# Editing a nanobody against an archaeal HIT domain-containing protein

The target was a HIT domain-containing protein from a Thermoplasmata archaeon.

Target sequence: MPPGTPSAEPCIFCDIVAHRAPAYLVYEDAEAIAFLDIFPFTRGHLLVVPRHHVPRLTDLAPEEHAPYIRALATICRRAERLSPDYNVTLNQGAAAGQIVFHLHFHVIPRYGEANPFTPSARRRLSEEEARALVAELSPP

Starting nanobody, numbered sequentially along the chain: QVQLVESGGGLVQPGRSLRLSCAASGYTIRLYTMAWYRQAPGKQRELVASIYFNGYTRYADSVKGRFTISRDNGKNTVYLQMNSLKPEDTAVYYCNVNVGNYWGQGTQVTVSS

The two are predicted to dock like this:
Amino acid sequence: MPPGTPSAEPCIFCDIVAHRAPAYLVYEDAEAIAFLDIFPFTRGHLLVVPRHHVPRLTDLAPEEHAPYIRALATICRRAERLSPDYNVTLNQGAAAGQIVFHLHFHVIPRYGEANPFTPSARRRLSEEEARALVAELSPP
Amino acid sequence: QVQLVESGGGLVQPGRSLRLSCAASGYTIRLYTMAWYRQAPGKQRELVASIYFNGYTRYADSVKGRFTISRDNGKNTVYLQMNSLKPEDTAVYYCNVNVGNYWGQGTQVTVSS
């Protein structure tokens, strides 16, 4: 158990990692899990999450860095099925826009649109769209 | 300014129901985890129910099957429907949003015959 982990605070990503909460999963291994953001900025917006609950990249143990980055790179290659261009972003802290305090990278495919990064652009992903994306982003 | 205002508490007999409301202002709750906590006299504050941005809910074992948390993003409000109330549910109930650690003032629920 990592020191300083809050035991009483709810965390949706911990629940997804434990398969207690539903998510549209596209990848998982021993160190990380990846799933669709259900309020995406663009079609195919993915989250890449370490299984360990730490809020910041700098809280992740050094031995976990390589396997986490390998998972991220795998997901980037999956996103390339949708578009050759994508953002990889990390928000650390509330002032930087972090809402869930369990470390996660965003992988956000781009399709030539002007600026998708507005709060009003985030609409709930439908079940039908999610199932189509999972099929497209899963292994052949 | 972020504000959370709880309402709907009161004195009720065991077995009755109450519905608590938590109206939020100063931010939009759509993307956040909202929770209800309670604190009985002399006890630590405990998590009662939470609702995540994706709609998934969690409950303390002591209230599972009796309480239902819900949200109305259009009204920027979170609810706690409390059925089959027991004397051990007596507490001050607080609404919470996880970002910025904001809390309401609380609403008293008293279950007594």

Every structure and every effect on binding here came from a model's prediction of the interface, and none was measured.

## Mutant 1: R30Y and N98H

We begin with the nanobody's R30Y in CDR1 and N98H in CDR3. Neither old residue had known partners, because the starting design could not be placed reliably on the target.

The mutant ranked lower. Its position was also uncertain, leaving no contacts to explain the result, and the starting design stayed as the baseline.

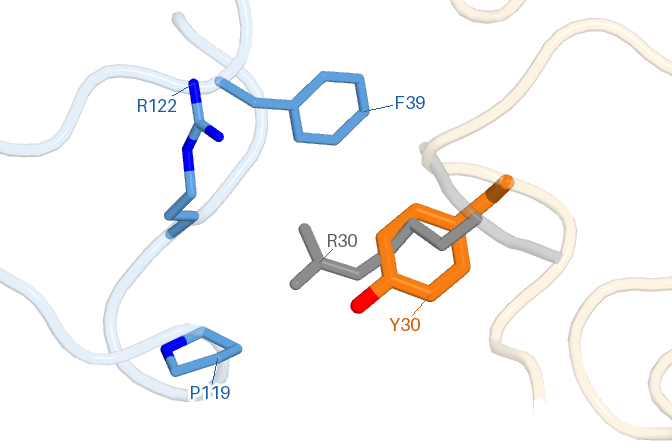
R30Y near target F39, P119 and R122, with the old side chain gray, the new one orange and target residues blue. In every panel, a dashed line is a polar contact in that particular model; the description keeps to bonds found in a majority of the models.

## Mutant 2: Y52R and V99W

Y52R put a positive charge into CDR2, and V99W added bulk to CDR3. Again, the old residues had no dependable contacts.

The predicted effect was negative, and the pair was dropped. With the pose still unresolved, neither edit could be singled out.

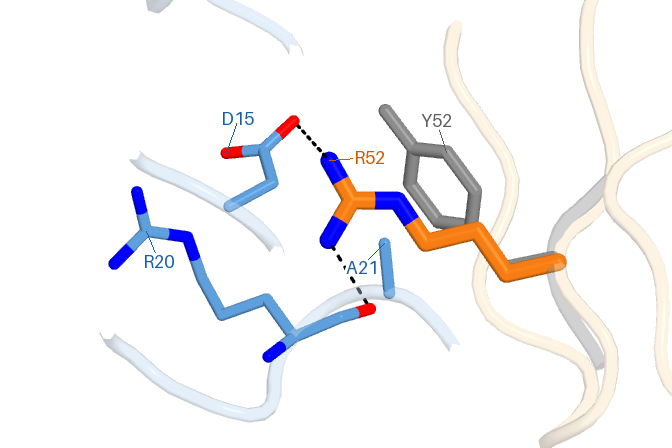
Y52R near target D15, R20 and A21, with the old binder laid onto the new pose.

## Mutant 3: Y52L

Y52L replaced the same tyrosine, its partners still unknown, with a smaller aliphatic side chain.

Predicted affinity was lower, so the baseline stood. No trustworthy pose emerged to show why.

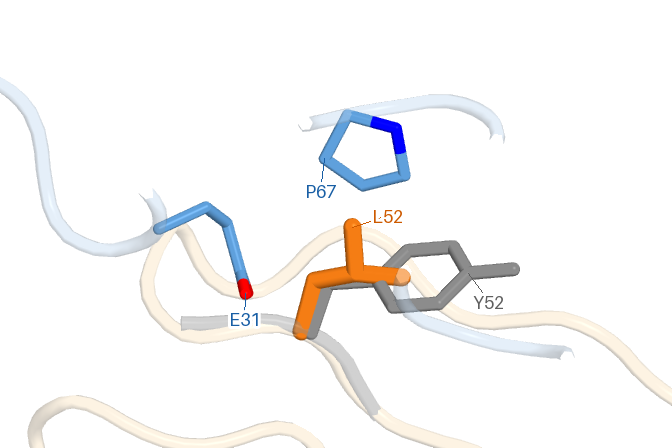
Y52L near target E31 and P67, with the old binder laid onto the new pose.

## Mutant 4: R30K

R30K kept the positive charge in CDR1 but traded a guanidinium group for an amine. The arginine had no established partners.

The modelled interface improved, and this became the baseline. The nanobody now had a credible pose, with K30 lying against target F39 and hydrogen bonding to the backbone of target R122. The slimmer lysine may have fitted more easily beside that aromatic ring.

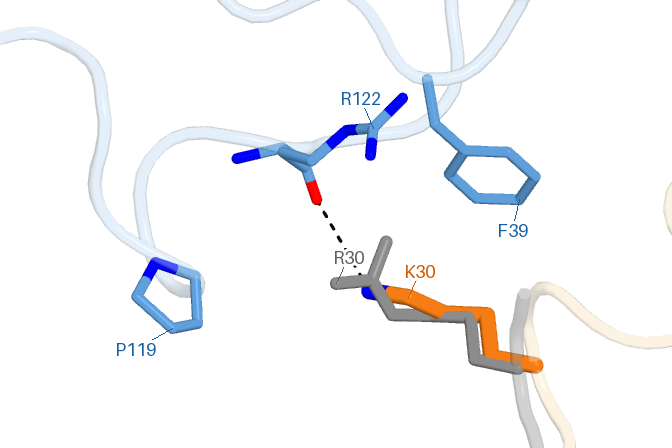
R30K with target F39, P119 and R122.

## Mutant 5: K30N and L31Y

K30N shortened and neutralized the lysine that met target F39 and R122. Next door, L31Y enlarged a leucine resting against target F39 and I99.

Together they were predicted to destabilize the complex severely, and both were discarded. The pose became uncertain again. Asparagine may have lacked the reach, or tyrosine may have put a hydroxyl in an awkward place, but the pair could not be separated.

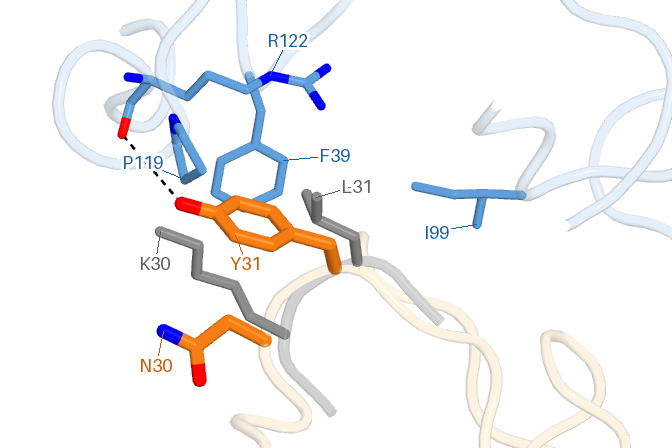
K30N and L31Y with target F39, I99, P119 and R122.

## Mutant 6: G55E and V99G

G55E added an acid to CDR2, where the glycine had no consistent target contact. V99G removed a CDR3 side chain that touched target I99 and F101.

This mutant ranked higher, and both edits were carried forward. Yet E55 only grazed target R124, and G99 only grazed target E9. Charge attraction or a freer CDR3 might have helped, but such faint contacts explained little.

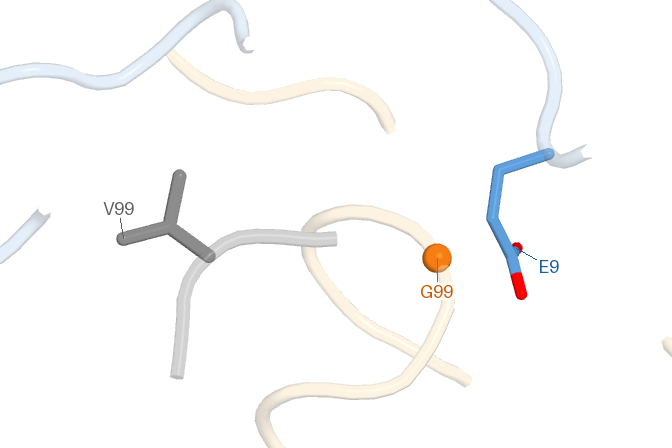
V99G near target E9, with the old binder laid onto the new pose.

## Mutant 7: Y56G

Y56G stripped away a CDR2 ring that lay along target R20, A21 and P22 and hydrogen bonded to the R20 backbone.

Predicted affinity was far lower, and the tyrosine stayed. The model could no longer settle on a placement. Glycine probably left this stretch of target loop uncovered, and may also have made CDR2 too flexible.

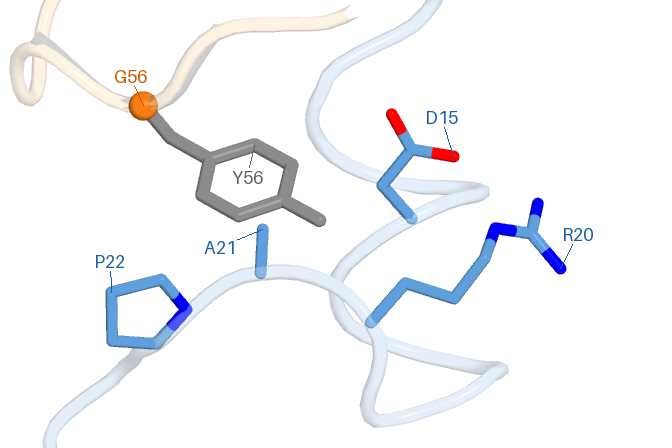
Y56G with target D15, R20, A21 and P22, the mutant laid onto the earlier design's pose.

## Mutant 8: Y52F and F53M

Now take two neighbours in CDR2. Y52F removed the hydroxyl from a tyrosine that touched target P10, C11, I12 and D15 and hydrogen bonded to D15. F53M replaced a ring nestled among target I12, F13, I38 and F39.

The modelled interface deteriorated sharply, and neither edit was kept. No reliable pose remained. Either the missing hydrogen bond or the floppier methionine could have been responsible.

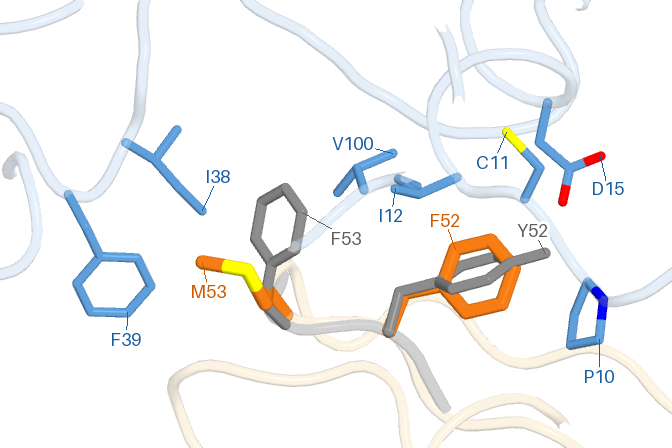
Y52F and F53M with target P10, C11, I12, D15, I38, F39 and V100, the mutant laid onto the earlier design's pose.

## Mutant 9: G99D

G99D placed an acid in CDR3, where the glycine just brushed target E9.

The predicted effect was strongly negative, so glycine remained. The mutant had no convincing placement. Repulsion from target E9 was a plausible cause, as was the loss of glycine's backbone freedom.

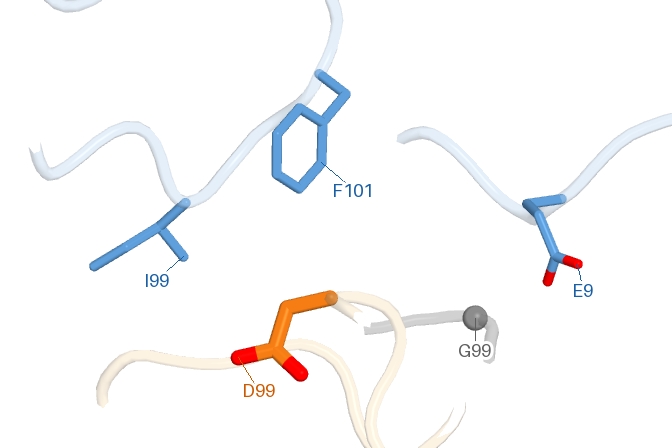
G99D with target E9, I99 and F101, the mutant laid onto the earlier design's pose.

## Mutant 10: Y52F

Here Y52F came alone. Recall that the tyrosine spanned target P10, C11, I12 and D15, with a hydrogen bond to D15.

The mutant ranked far lower and was set aside, its pose unresolved. Since only the hydroxyl had gone, its bond to the target's carboxylate was probably a key anchor. This edit could also have accounted for mutant 8 without any contribution from F53M.

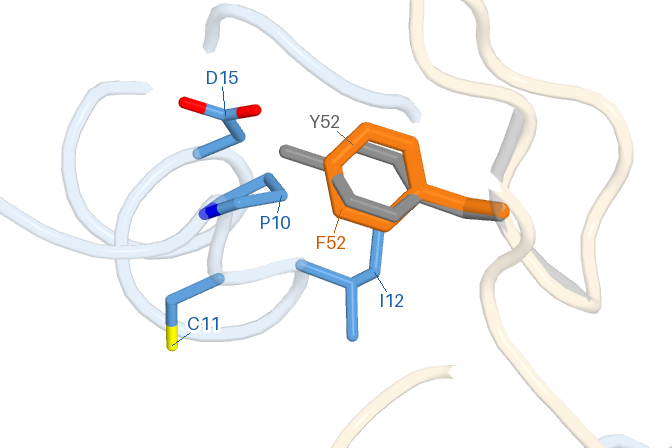
Y52F with target P10, C11, I12 and D15, the mutant laid onto the earlier design's pose.

## Mutant 11: Y52G and N54M

Y52G removed the whole side chain that met target P10, C11, I12 and D15. N54M, also in CDR2, replaced an asparagine hydrogen bonded to the backbone of target P22.

Predicted affinity fell a long way, and the baseline held. The model could not place the mutant with confidence. Losing the tyrosine was probably enough, so the cost of N54M remained unknown.

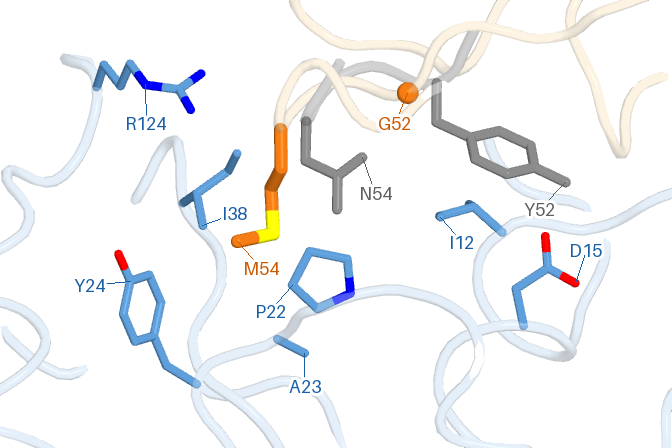
Y52G and N54M with target I12, D15, P22, A23, Y24, I38 and R124.

## Mutant 12: L31P and Y56N

L31P put proline into CDR1, where leucine now touched target F39, I99 and R122. Y56N shrank the tyrosine that covered target R20, A21 and P22 and bonded to the R20 backbone.

The pair was predicted to destabilize the complex greatly and went no further. No dependable pose survived. Proline may have distorted CDR1, while asparagine, like glycine earlier, offered no ring to cover the target loop.

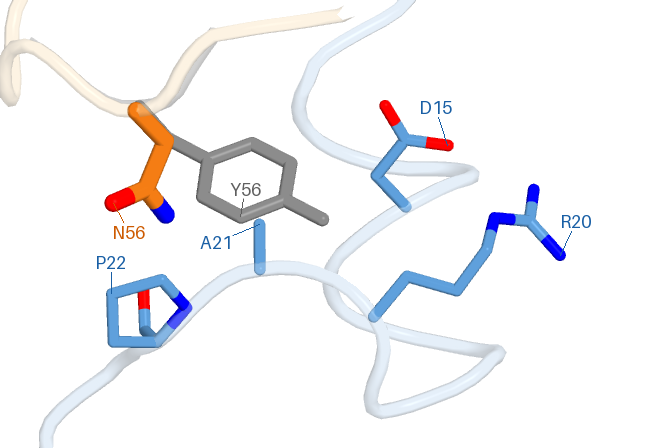
Y56N with target D15, R20, A21 and P22, the mutant laid onto the earlier design's pose.

## Mutant 13: F53I

F53I exchanged the CDR2 ring among target I12, F13, I38 and F39 for a compact, branched side chain.

The predicted effect was positive, making this the baseline. I53 touched only target I38 and F39. Elsewhere, the nanobody's R45 gained a backbone-to-backbone hydrogen bond with target S7, and its R58 met target D15, while its K30 and L31 lost their links to target R122. The smaller residue may have let the nanobody settle differently.

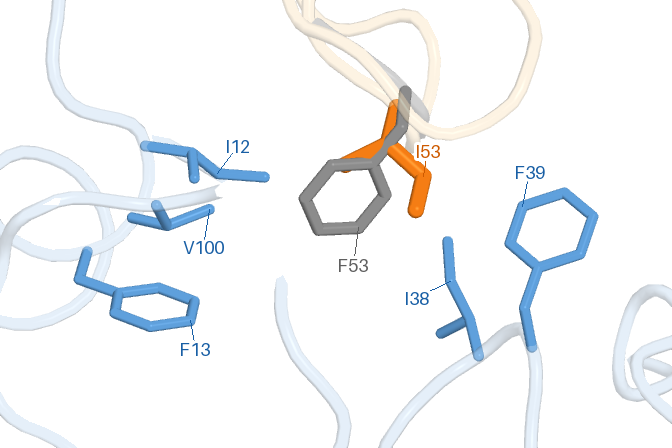
F53I with target I12, F13, I38, F39 and V100.

## Mutant 14: L31F and Y32A

Back in CDR1, L31F enlarged the leucine touching target F39 and I99. Y32A trimmed a tyrosine that also leaned on target I99.

Predicted affinity was higher, and both edits joined the baseline. F31 lay against target F39 and R122, whereas A32 hardly reached target I99. The nanobody's N98 gained contact with target F101, though its Y37 lost target P6 and its R45 lost the bond to target S7. A ring at 31 may have suited the aromatic and arginine neighbours, with alanine making room, but neither edit was tested alone.

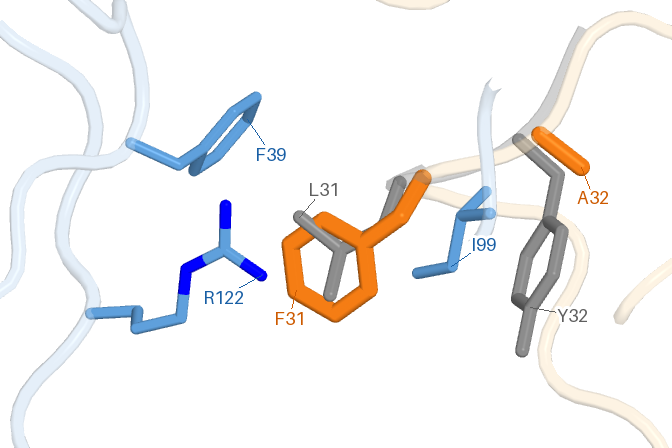
L31F and Y32A with target F39, I99 and R122.

## Mutant 15: K30D and F31Q

K30D reversed the charge of the lysine beside target F39. F31Q put a polar amide in place of the ring touching target F39 and R122.

The modelled interface deteriorated badly, and the baseline was unchanged. D30 found no lasting partner, and Q31 retained only target F39. The nanobody's N98 lost target F101 and I99, including a hydrogen bond to the I99 backbone. Its R45 and W103 picked up target P2 and P6, respectively, apparently too little to compensate. The polar pair probably covered target F39 poorly.

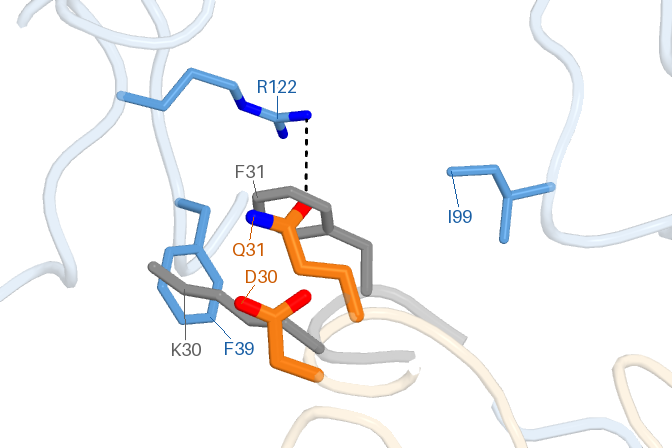
K30D and F31Q with target F39, I99 and R122.

## Mutant 16: Y56F and R58N

Y56F removed the hydroxyl from the tyrosine that covered target R20, A21 and P22 and bonded to the R20 backbone. R58N, also in CDR2, replaced an arginine that formed a salt bridge with target D15 but sat close to the positive target R20.

The pair was predicted to stabilize the complex and was kept. F56 still covered all three residues without the hydrogen bond, and N58 hydrogen bonded to target D15. Relief of charge repulsion may have helped, although the credit could not be divided.

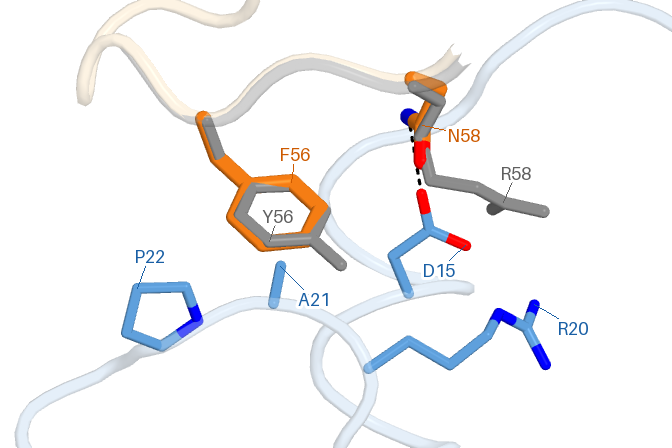
Y56F and R58N with target D15, R20, A21 and P22.

## What this target wants from a binder

Mutant 16 was the best design overall. It carried R30K, L31F, Y32A, F53I, G55E, Y56F, R58N and V99G, had a confidently modelled interface, and ranked far higher than the start.

Final sequence: QVQLVESGGGLVQPGRSLRLSCAASGYTIKFATMAWYRQAPGKQRELVASIYINEFTNYADSVKGRFTISRDNGKNTVYLQMNSLKPEDTAVYYCNVNGGNYWGQGTQVTVSS

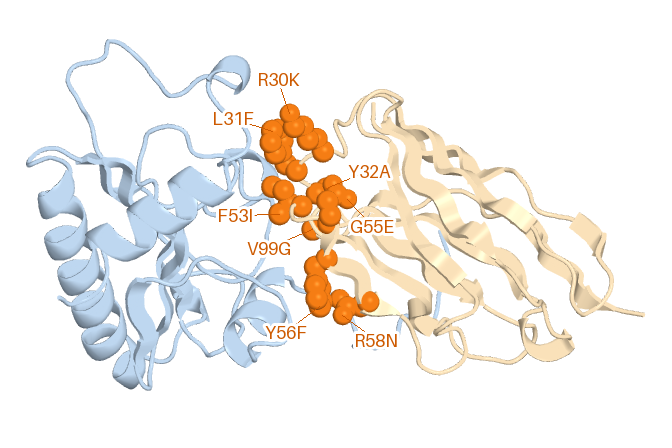
The final complex, with the target pale blue, the binder pale orange and side chains that differ from the start as orange spheres.

Above all, the predictions favored tyrosine at nanobody position 52, which finally hydrogen bonded to both target D15 and the C11 backbone. Around it, they favored an aromatic ring at 56 along target R20 to P22, and a neutral hydrogen-bonding partner for target D15 at 58. The nanobody's N54 bonded to the backbone of target P22, while its T33, L47 and S50 surrounded target P10.

At target F39, the predictions favored nonpolar surface, supplied by the chain of K30, the ring of F31 and a compact isoleucine at 53. They argued against replacing Y52, removing the ring at 56 or putting an acid at 99 near target E9. Short polar residues at 30 also fared poorly, though only alongside edits at 31.